Antibody Fv designs against TusB/DsrH

A tyrosine on a beta strand marks this site on the sulfur relay protein TusB/DsrH from Aneurinibacillus migulanus. Nearby, a helix presents a mixture of acidic side chains and leucines. None of the binders described here was made or assayed, and their structures and binding effects are all predictions.

Target sequence, which may be one domain of the protein: MEKALFILSKQKDQIADDIIAETGNGTVVLVQDAVYRQNEWSLPVYAEKDDVEARGIRSRYELVEIEEILDLIELHSHVIVL

Starting Fv, heavy-chain and light-chain variable domains: VH: QVQLVQSGAEVKKPGSSVKVSCKASGGPFIIYAFSWVRQAPGQGLEWMGWIFLFEDSTNYAQKFQGRVIITADESSNTAYMELNSLKSEDTAVYYCAKSRVSRSSDGIIILPLYGSIWGQGTMVTVSS VL: DIVLTQTPLSLPVSLGDQASISCRSSQSVLLDNGDTSLHWYLQKPGQSPKLLIYKASDRFSGVPDRFSGSGSGTDFTLKISRVEAEDLGVYFCSQTSYDGRITFGAGTKLELK

Modelled complex:
């Protein structure tokens, strides 16, 4: 029922990794330097398109535009920015 | 850009089943509702049902309850519609449509509002 | 189920005409969250339906401003200020009821005289 949206901005953050690993449901959105991450979570994971393109990388995650991030924020019960 | 690409046309015998696929490209899959709408030749649009994976919910038009099964596979970003016990009057073009959702004021009811993006349609012909 | 009645079923026009299409619902389509769940689609010959107007009056992205929607409660109107050739086709209204079920009007065919 309650689903958390995790918005990550850092490439490395063990506390964020631990919190997400303990969460059974939710969604992860990677912005800024977090788009470099290579984590293998069981949750849906998306990377913000402009941040990926600005860094010239290929994301292993499906891309999401800012408008879609707003939709994700609206639908989730909790938004956790890390 | 998001697109919905549906599986190809099918010719079926009465009494059989058909399963049509609808693959979404781009964007989050689970936060949108996917509706199935059909159109018999020369006729209007008929809503069959929708699926909303974010809350594992489905809703079916009463006419199709018991004959239609709508599923989705998050890993492939694909929605499916299976229609069983086909009759000649099931001959139609079957469309999938992606919808943003809203909620009732108490938050309990999922309200797919409007189909912002539609698939190209899948012709299903049921003939003996 | 909420019934949507469109009038007229066929609307012959000349290019440049103003066109007006009515959709009447058997019950209010105002949801308890404040949204008016009445939408308009155009289906051009051989194509999938495309969204024009949502929530009675909001134009979808890329829809020309010659299209406008109005109405409230049970009576809704789609207007085209100057019909162009690309506007020809069948117009459908649709609604989502408070139980999440969807219905469509029978359609209005906009065609040349």
């Amino acid at each position: 029922m309650e689903k958390a949206l995790f918005i990550l901005s850092k490439q490395k953050d063990q506390i964020a990794d631990d919190i997400i690993a303990e969460t059974g449901n939710g969604t992860v959105v990677l912005v800024q330097d977090a788009v470099y991450r290579q984590n293998e979570w069981s949750l849906p994971v998306y990377a913000e398109k402009d941040d990926v393109e600005a860094r010239g990388i290929r994301s292993r995650y499906e891309l999401v535009e800012i408008e879609e991030i707003l939709d994700l924020i609206e639908l989730h019960s909790h938004v956790i920015v890390l | 850009q998001v697109q919905l690409v549906q599986s190809g046309a099918e010719v079926k015998k009465p009494g059989s089943s058909v399963k049509v696929s609808c693959k979404a490209s781009g964007g989050p899959f689970i936060i949108y509702a996917f509706s199935w709408v059909r159109q018999a030749p020369g006729q209007g649009l008929e809503w069959m049902g929708w699926i909303f994976l974010f809350e594992d919910s489905t809703n079916y038009a009463q006419k199709f309850q018991g004959r239609v099964i709508i599923t989705a596979d998050e890993s492939s970003n694909t929605a499916y519609m299976e229609l069983n016990s086909l009759k000649s009057e099931d001959t139609a073009v079957y469309y999938c449509a992606k919808s943003r959702v809203s909620r009732s004021s108490d938050g309990i009811i999922i309200l797919p509002l409007y189909g912002s993006i539609w698939g190209q349609g899948t012709m299903v012909t049921v003939s003996s | 189920d909420i019934v949507l009645t469109q009038t007229p079923l066929s609307l012959p026009v000349s290019l440049g005409d103003q066109a007006s299409i009515s959709c009447r619902s058997s019950q209010s389509v105002l949801l308890d969250n404040g949204d008016t769940s009445l939408h308009w689609y155009l289906q051009k010959p051989g194509q999938s339906p495309k969204l024009l107007i949502y929530k009675a009056s909001d134009r979808f992205s890329g829809v020309p401003d010659r299209f406008s929607g109005s109405g409230s409660g049970t009576d809704f109107t789609l207007k085209i200020s100057r019909v162009e050739a690309e506007d020809l086709g069948v117009y459908f209204c649709s609604q989502t009821s408070y139980d999440g079920r969807i219905t469509f009007g029978a359609g209005t065919k906009l065609e040349l005289k």

Numbering is sequential along each chain and follows no antibody scheme. In the starting model, heavy-chain CDR-H1 lay across target Tyr46 and the helical residues Glu68, Asp71, Leu72 and Leu75. CDR-H2 reached target Lys3, Leu75 and His76, while CDR-H3 met Asp71 and Leu75. No light-chain residue made a steady contact. Each variant was built on, and compared with, the leading design at the time, called the template.

1. Heavy-chain P28A, in CDR-H1, made predicted binding stronger. The proline had rested against target Tyr46, Val64, Glu68 and Leu72. Alanine kept only the Tyr46 packing, but its backbone formed a hydrogen bond to Glu68. Proline has no amide hydrogen to donate, so freeing that group beside a carboxylate was a likely source of the gain. Heavy-chain Gly27 also made a backbone-to-backbone hydrogen bond with target Leu63, and heavy-chain Glu74 met target Pro44, although heavy-chain Val101 left target Leu75. This variant became the template.

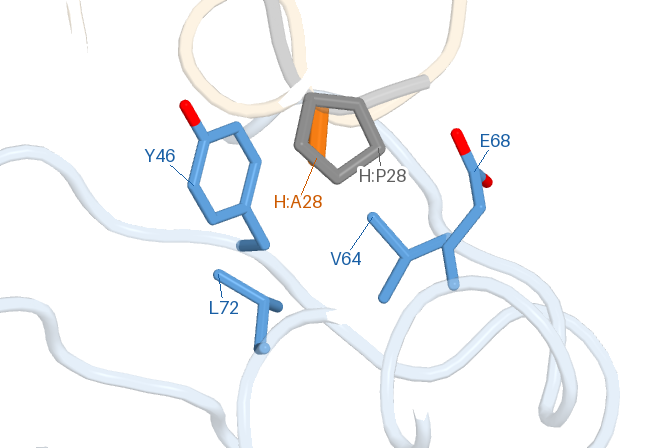
Heavy-chain P28A with target Tyr46, Val64, Glu68 and Leu72, showing the old side chain in gray, the new one in orange and the target's residues in blue. Dashes in these pictures mark polar contacts in a single prediction; the text follows the consensus of the predictions, so the two can differ.

2. With heavy-chain R103K, in CDR-H3, predicted binding stayed about level. The arginine had only grazed target Leu75. Lysine lay against that leucine and hydrogen-bonded to the backbone of target Glu74. Fixing a flexible, charged side chain in place costs freedom and hydration, which may have offset these additions. The template kept arginine.

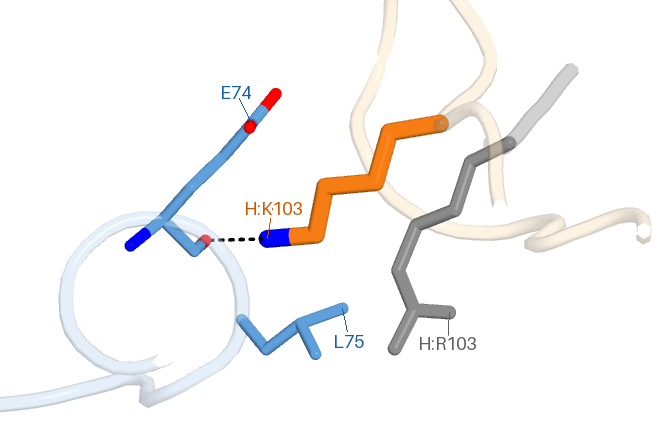
Heavy-chain R103K beside target Glu74 and Leu75.

3. Heavy-chain G26S, in CDR-H1, left predicted binding essentially unchanged. Serine, like glycine, only brushed target Glu62 and Leu63, and its hydroxyl found no steady partner. Farther along the loop, heavy-chain Ile31 and Tyr32 traded their contacts with target Glu68 for contacts with Asp71, against which heavy-chain Arg100 also settled. The exchange of one acidic neighbour for another appeared to be even, and the change was not kept.

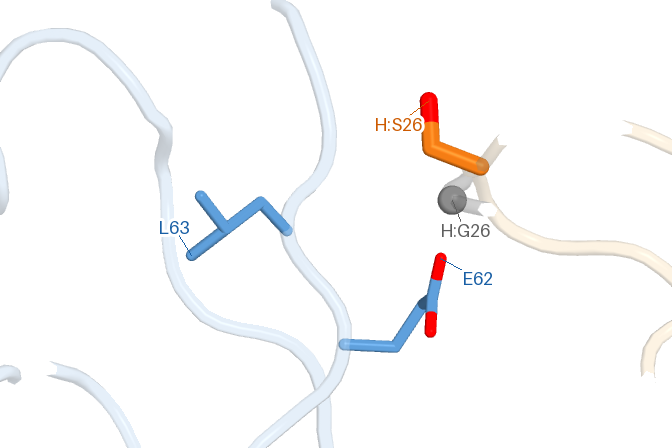
Heavy-chain G26S near target Glu62 and Leu63.

4. Predicted binding was weaker with heavy-chain A28L. Leucine retained the Tyr46 packing and the backbone hydrogen bond to Glu68, and it reached target Val64 and Leu72 as well. Its neighbours, however, lost contacts: heavy-chain Gly27 with target Leu63, heavy-chain Ile30 with target Pro44, and heavy-chain Tyr32 with target Glu68. The larger side chain probably found hydrophobic partners at the price of displacing the loop around it. Alanine stayed.

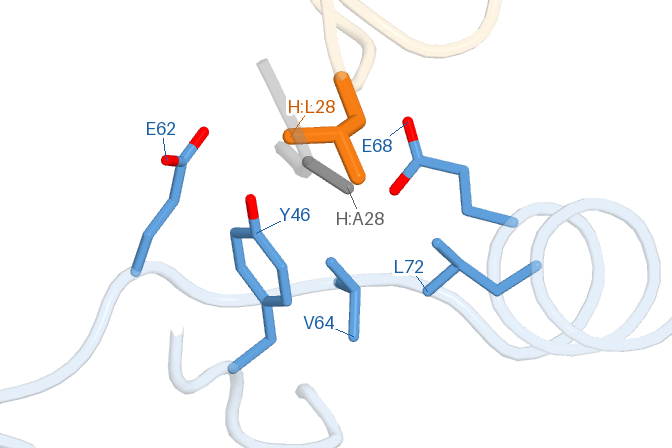
Heavy-chain A28L among target Tyr46, Glu62, Val64, Glu68 and Leu72.

5. Heavy-chain L53P, in CDR-H2, brought neither a predicted gain nor a loss. Leucine had been in marginal contact with target Lys3, and proline had no consistent contact at all, so little was given up directly. In CDR-H1, heavy-chain Phe29 gained a backbone hydrogen bond to target Tyr46, and heavy-chain Ile30 met target Thr27 and Leu72. The contacts did not explain why these additions brought no benefit. The template was retained.

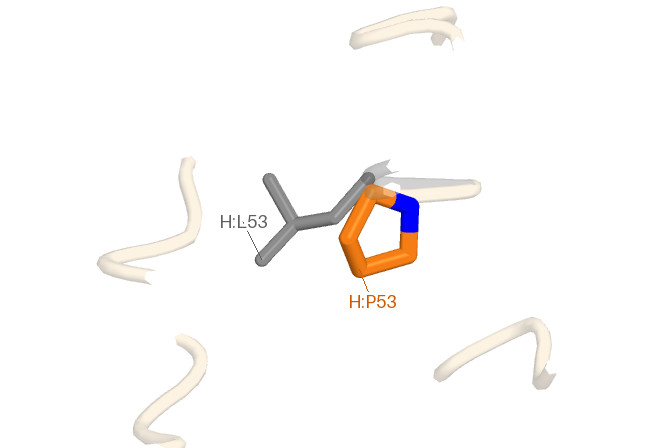
Heavy-chain L53P, with no target residue close enough to be drawn.

6. Heavy-chain G26T made no appreciable difference to predicted binding. Threonine skimmed target Glu62 and Leu63 just as glycine had. Heavy-chain Ile31 shifted from target Glu68 to Asp71, and heavy-chain Val101 returned to target Leu75. Together with the serine variant, this suggested that position 26 lay at the rim of the interface, where a small polar side chain had room but little to do. Glycine remained.

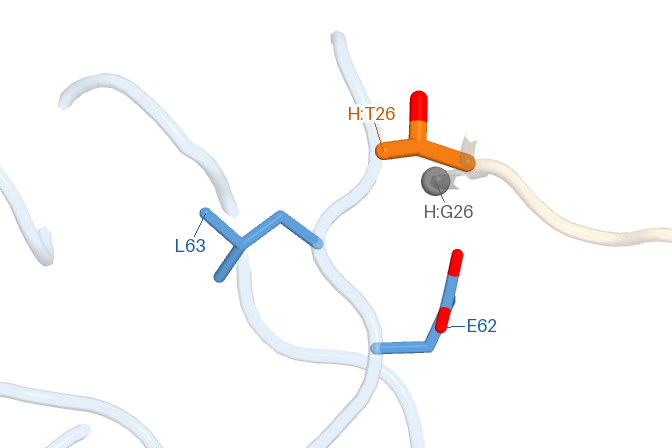
Heavy-chain G26T near target Glu62 and Leu63.

7. A predicted loss followed heavy-chain F52M, in CDR-H2. The phenylalanine ring had lain against target Leu75, whereas methionine held no steady contact with the target. Heavy-chain Arg103 gained hydrogen bonds to the backbone of target Glu74 and Leu75, and heavy-chain Ile31 met target Asp71, but these did not compensate. A broad, rigid ring probably covered the leucine better than a slender, flexible chain could. The template kept phenylalanine.

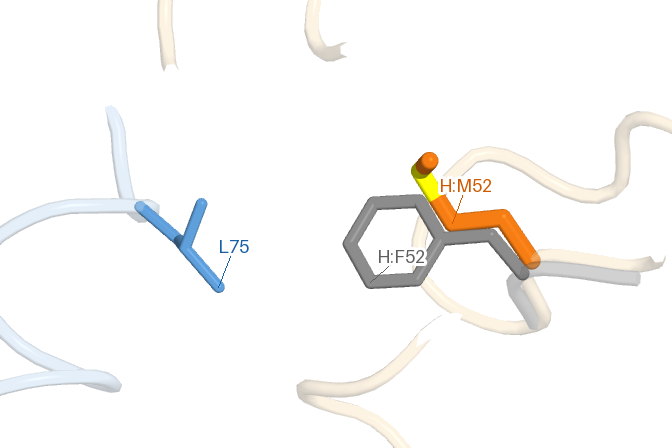
Heavy-chain F52M beside target Leu75.

8. For heavy-chain F54M, also in CDR-H2, predicted binding was much the same. Phenylalanine had leaned on target Lys3, Leu75 and His76 while its backbone hydrogen-bonded to Lys3. Methionine gave up the packing against Lys3 but preserved the rest. Heavy-chain Ile30 additionally met target Thr27 and Leu72, and heavy-chain Ile31 met Asp71. A long nonpolar chain seemed able to span Leu75 and His76 in place of the ring, but with no advantage it was not adopted.

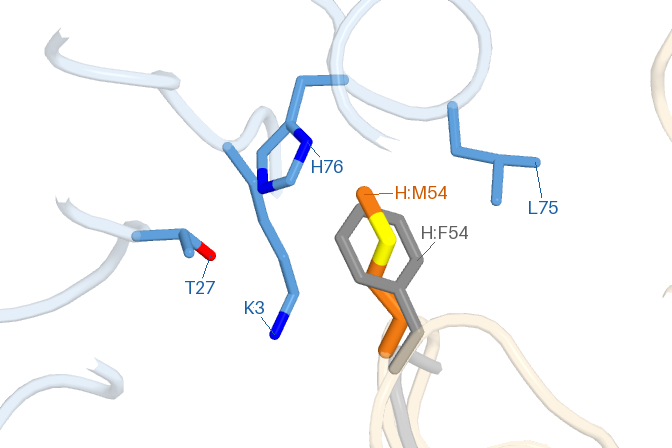
Heavy-chain F54M with target Lys3, Thr27, Leu75 and His76.

9. Heavy-chain A28R made predicted binding far weaker. Alanine had sat against target Tyr46 with its backbone bonded to Glu68. With arginine, the complex could not be modelled with confidence, so no new contacts could be assigned. Although the acidic target residues Glu62 and Glu68 were close by, the result was consistent with a space too tight for a long, charged side chain. The change was discarded.

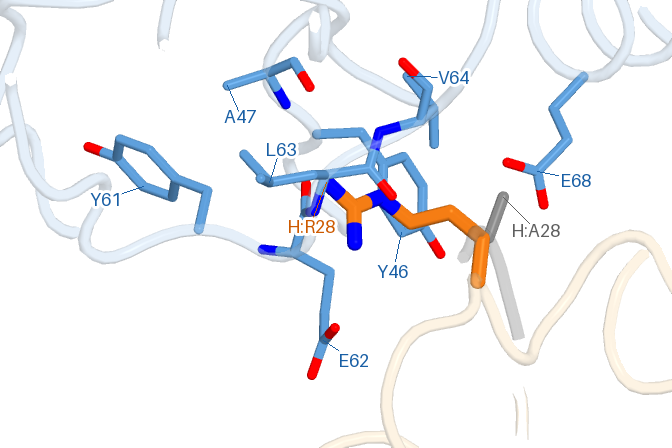
Heavy-chain A28R laid onto the template's pose, with target Tyr46, Ala47, Tyr61, Glu62, Leu63, Val64 and Glu68.

10. Heavy-chain I30H, in CDR-H1, gave a predicted gain. Isoleucine had contacted only target Pro44. Histidine kept that contact, fitted against target Thr27 and Tyr46, and hydrogen-bonded to both. Its flat ring carries nitrogens that can donate or accept hydrogen bonds, which plausibly suited a patch that mixed nonpolar surface with hydroxyl groups. Heavy-chain Ile31 and Tyr32 also moved from target Glu68 to Asp71, though a similar move had brought no gain in variant 3. The template now carried P28A and I30H.

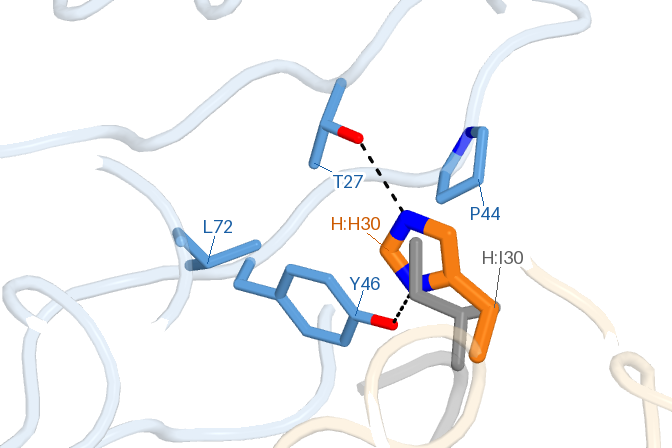
Heavy-chain I30H with target Thr27, Pro44, Tyr46 and Leu72.

11. Predicted binding grew stronger with heavy-chain G27T, in CDR-H1. In the template, glycine had only glancing contact with target Tyr46, Glu62, Leu63, Val64 and Glu68. Threonine made a hydrogen bond to Glu68, a natural partner for a hydroxyl. Around the same glutamate, heavy-chain Lys98 of CDR-H3 formed a salt bridge and heavy-chain Tyr32 added packing, while the backbone of heavy-chain Gly26 bonded to target Glu62. The gain probably reflected this fuller engagement of the acidic residues, perhaps helped by a less flexible loop. G27T joined P28A and I30H in the template.

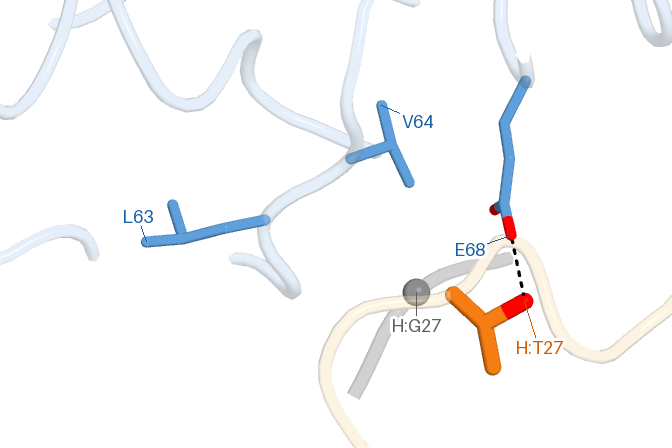
Heavy-chain G27T with target Leu63, Val64 and Glu68.

12. Heavy-chain I31L, in CDR-H1, caused a large predicted loss. Isoleucine had nestled against target Asp71, Leu72 and Leu75 on the helix, and leucine reached only Leu72 and Leu75. The hydrogen bond from heavy-chain framework Asn77 to target Glu62 disappeared, as did the salt bridge from heavy-chain Arg100 to target Glu74. The side chains are isomers, so shape was the likely cause: branching next to the backbone may have seated the loop on the helix in a way that leucine could not. Isoleucine stayed.

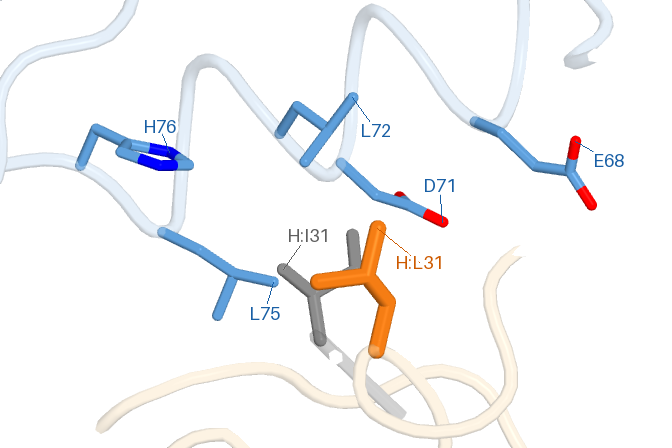
Heavy-chain I31L with target Glu68, Asp71, Leu72, Leu75 and His76.

13. With heavy-chain F54Q, predicted binding was much weaker. Glutamine still lay along target Lys3 and made a hydrogen bond to the backbone of Leu75. It lost the ring's packing against Leu75 and His76, however, along with the backbone hydrogen bond to Lys3. Glutamine is about as long as the tolerated methionine, so its polar tip was probably a poor cover for this patch. The template was unchanged.

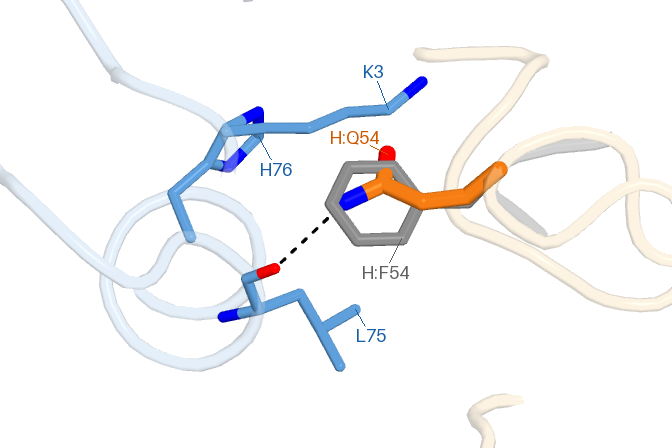
Heavy-chain F54Q with target Lys3, Leu75 and His76.

14. Heavy-chain A28L, now on the template containing Thr27 and His30, produced a large predicted loss. Alanine had fitted against target Tyr46 and Leu72. Leucine added packing with Val64 and Glu68 but lost the backbone hydrogen bond to Glu68. The backbone bonds of heavy-chain Gly26 to target Glu62 and heavy-chain Phe29 to target Tyr46 also broke, as did the bond from heavy-chain His30 to target Thr27. New contacts from heavy-chain Val101 and Arg103 to target Leu75 did not make up for them. Bulk again seemed to dislodge the loop, this time with more bonding at stake than in variant 4, and alanine was kept.

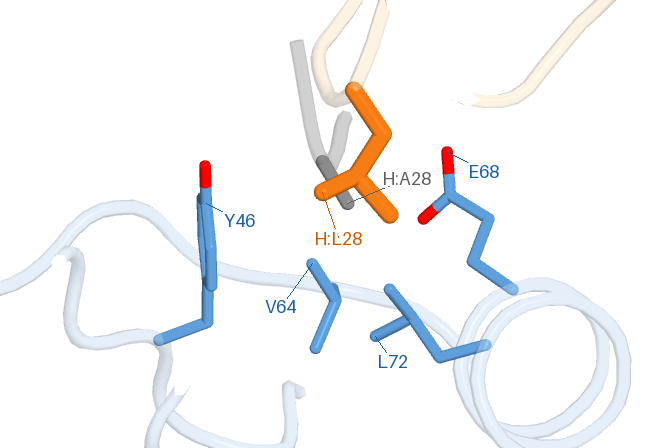
Heavy-chain A28L among target Tyr46, Val64, Glu68 and Leu72.

15. Heavy-chain F54L left predicted binding far weaker. Leucine maintained packing against target Lys3 and Leu75, but it missed His76, and the backbone hydrogen bond to Lys3 was gone. Heavy-chain Val101 gained contact with target Leu75, while heavy-chain Arg100 no longer rested against Asp71. Hydrophobicity alone was apparently insufficient. Phenylalanine and methionine both held the His76 contact and the Lys3 hydrogen bond, whereas glutamine and leucine lost both. Phenylalanine remained in the template.

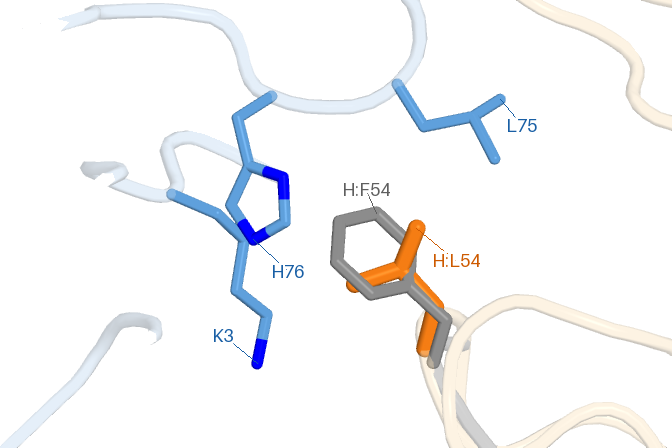
Heavy-chain F54L with target Lys3, Leu75 and His76.

16. Predicted binding weakened with heavy-chain F29I, in CDR-H1. Phenylalanine had met the target through a backbone hydrogen bond to Tyr46, and isoleucine was left only grazing that residue. Heavy-chain Asn77 also lost its hydrogen bond to target Glu62. A phenylalanine here commonly points into the antibody domain and supports the loop, so the change may have acted indirectly by shifting the backbone. It was not carried forward.

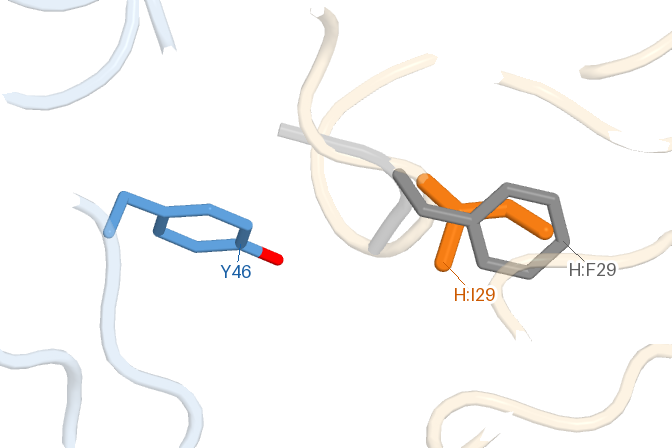
Heavy-chain F29I beside target Tyr46.

17. Heavy-chain H30F led to a large predicted loss. Phenylalanine still lay against target Pro44 and Tyr46, but it lost contact with target Thr27 and could not reproduce histidine's hydrogen bonds. The backbone bonds of heavy-chain Gly26, Ala28 and Phe29, to target Glu62, Glu68 and Tyr46 respectively, went too. Only a hydrogen bond from heavy-chain Arg103 to the backbone of target Leu75 was gained. Since histidine outdid both isoleucine and phenylalanine, its polar ring atoms were probably what anchored this part of the loop. The template kept histidine.

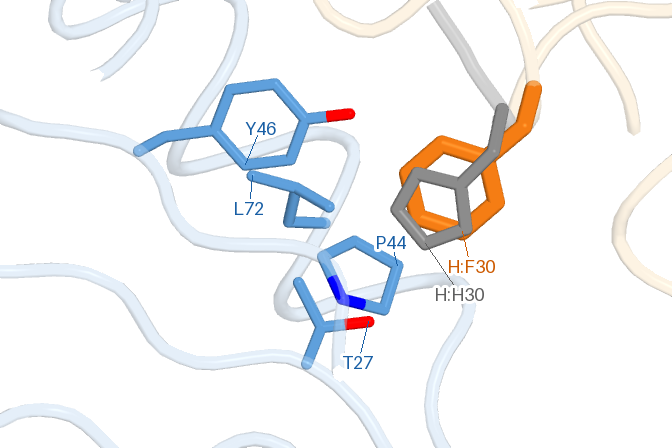
Heavy-chain H30F with target Thr27, Pro44, Tyr46 and Leu72.

The best design overall was variant 11, carrying heavy-chain G27T, P28A and I30H, all in CDR-H1, with the light-chain sequence unaltered. Its predicted binding was far stronger than that of the starting Fv, and its modelled interface was of moderate confidence.

Final Fv: VH: QVQLVQSGAEVKKPGSSVKVSCKASGTAFHIYAFSWVRQAPGQGLEWMGWIFLFEDSTNYAQKFQGRVIITADESSNTAYMELNSLKSEDTAVYYCAKSRVSRSSDGIIILPLYGSIWGQGTMVTVSS VL: DIVLTQTPLSLPVSLGDQASISCRSSQSVLLDNGDTSLHWYLQKPGQSPKLLIYKASDRFSGVPDRFSGSGSGTDFTLKISRVEAEDLGVYFCSQTSYDGRITFGAGTKLELK

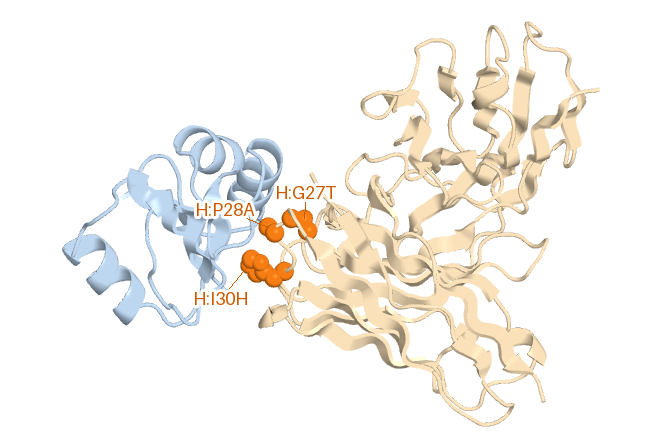
The whole final complex, with the target in pale blue, the binder in pale orange and the side chains that differ from the start as orange spheres.

The predictions favored a closely seated CDR-H1, hydrogen-bonded to target Tyr46 and Glu68 through both backbone and side chains. At heavy-chain position 27 they favored threonine, facing target Glu68, and at 28 a small residue with a free backbone amide. Phenylalanine was preferred at 29, a hydrogen-bonding histidine at 30 for target Thr27 and Tyr46, and isoleucine at 31 against the helix. Around target Leu75, they favored a ring at heavy-chain 52 and a nonpolar side chain at 54, phenylalanine or methionine, that also reached target His76. Heavy-chain Tyr32, Asn77, Lys98 and Arg100 supplied polar partners for the target's acidic residues, though none of them was varied.

The predictions disfavored proline or bulk at heavy-chain 28, isoleucine at 29, purely nonpolar side chains at 30, leucine at 31, methionine at 52, and glutamine or leucine at 54. The changes tried at heavy-chain 26, 53 and 103 made little difference. In these models, extra packing was not worth having when it cost the hydrogen bonds that held CDR-H1 against the target.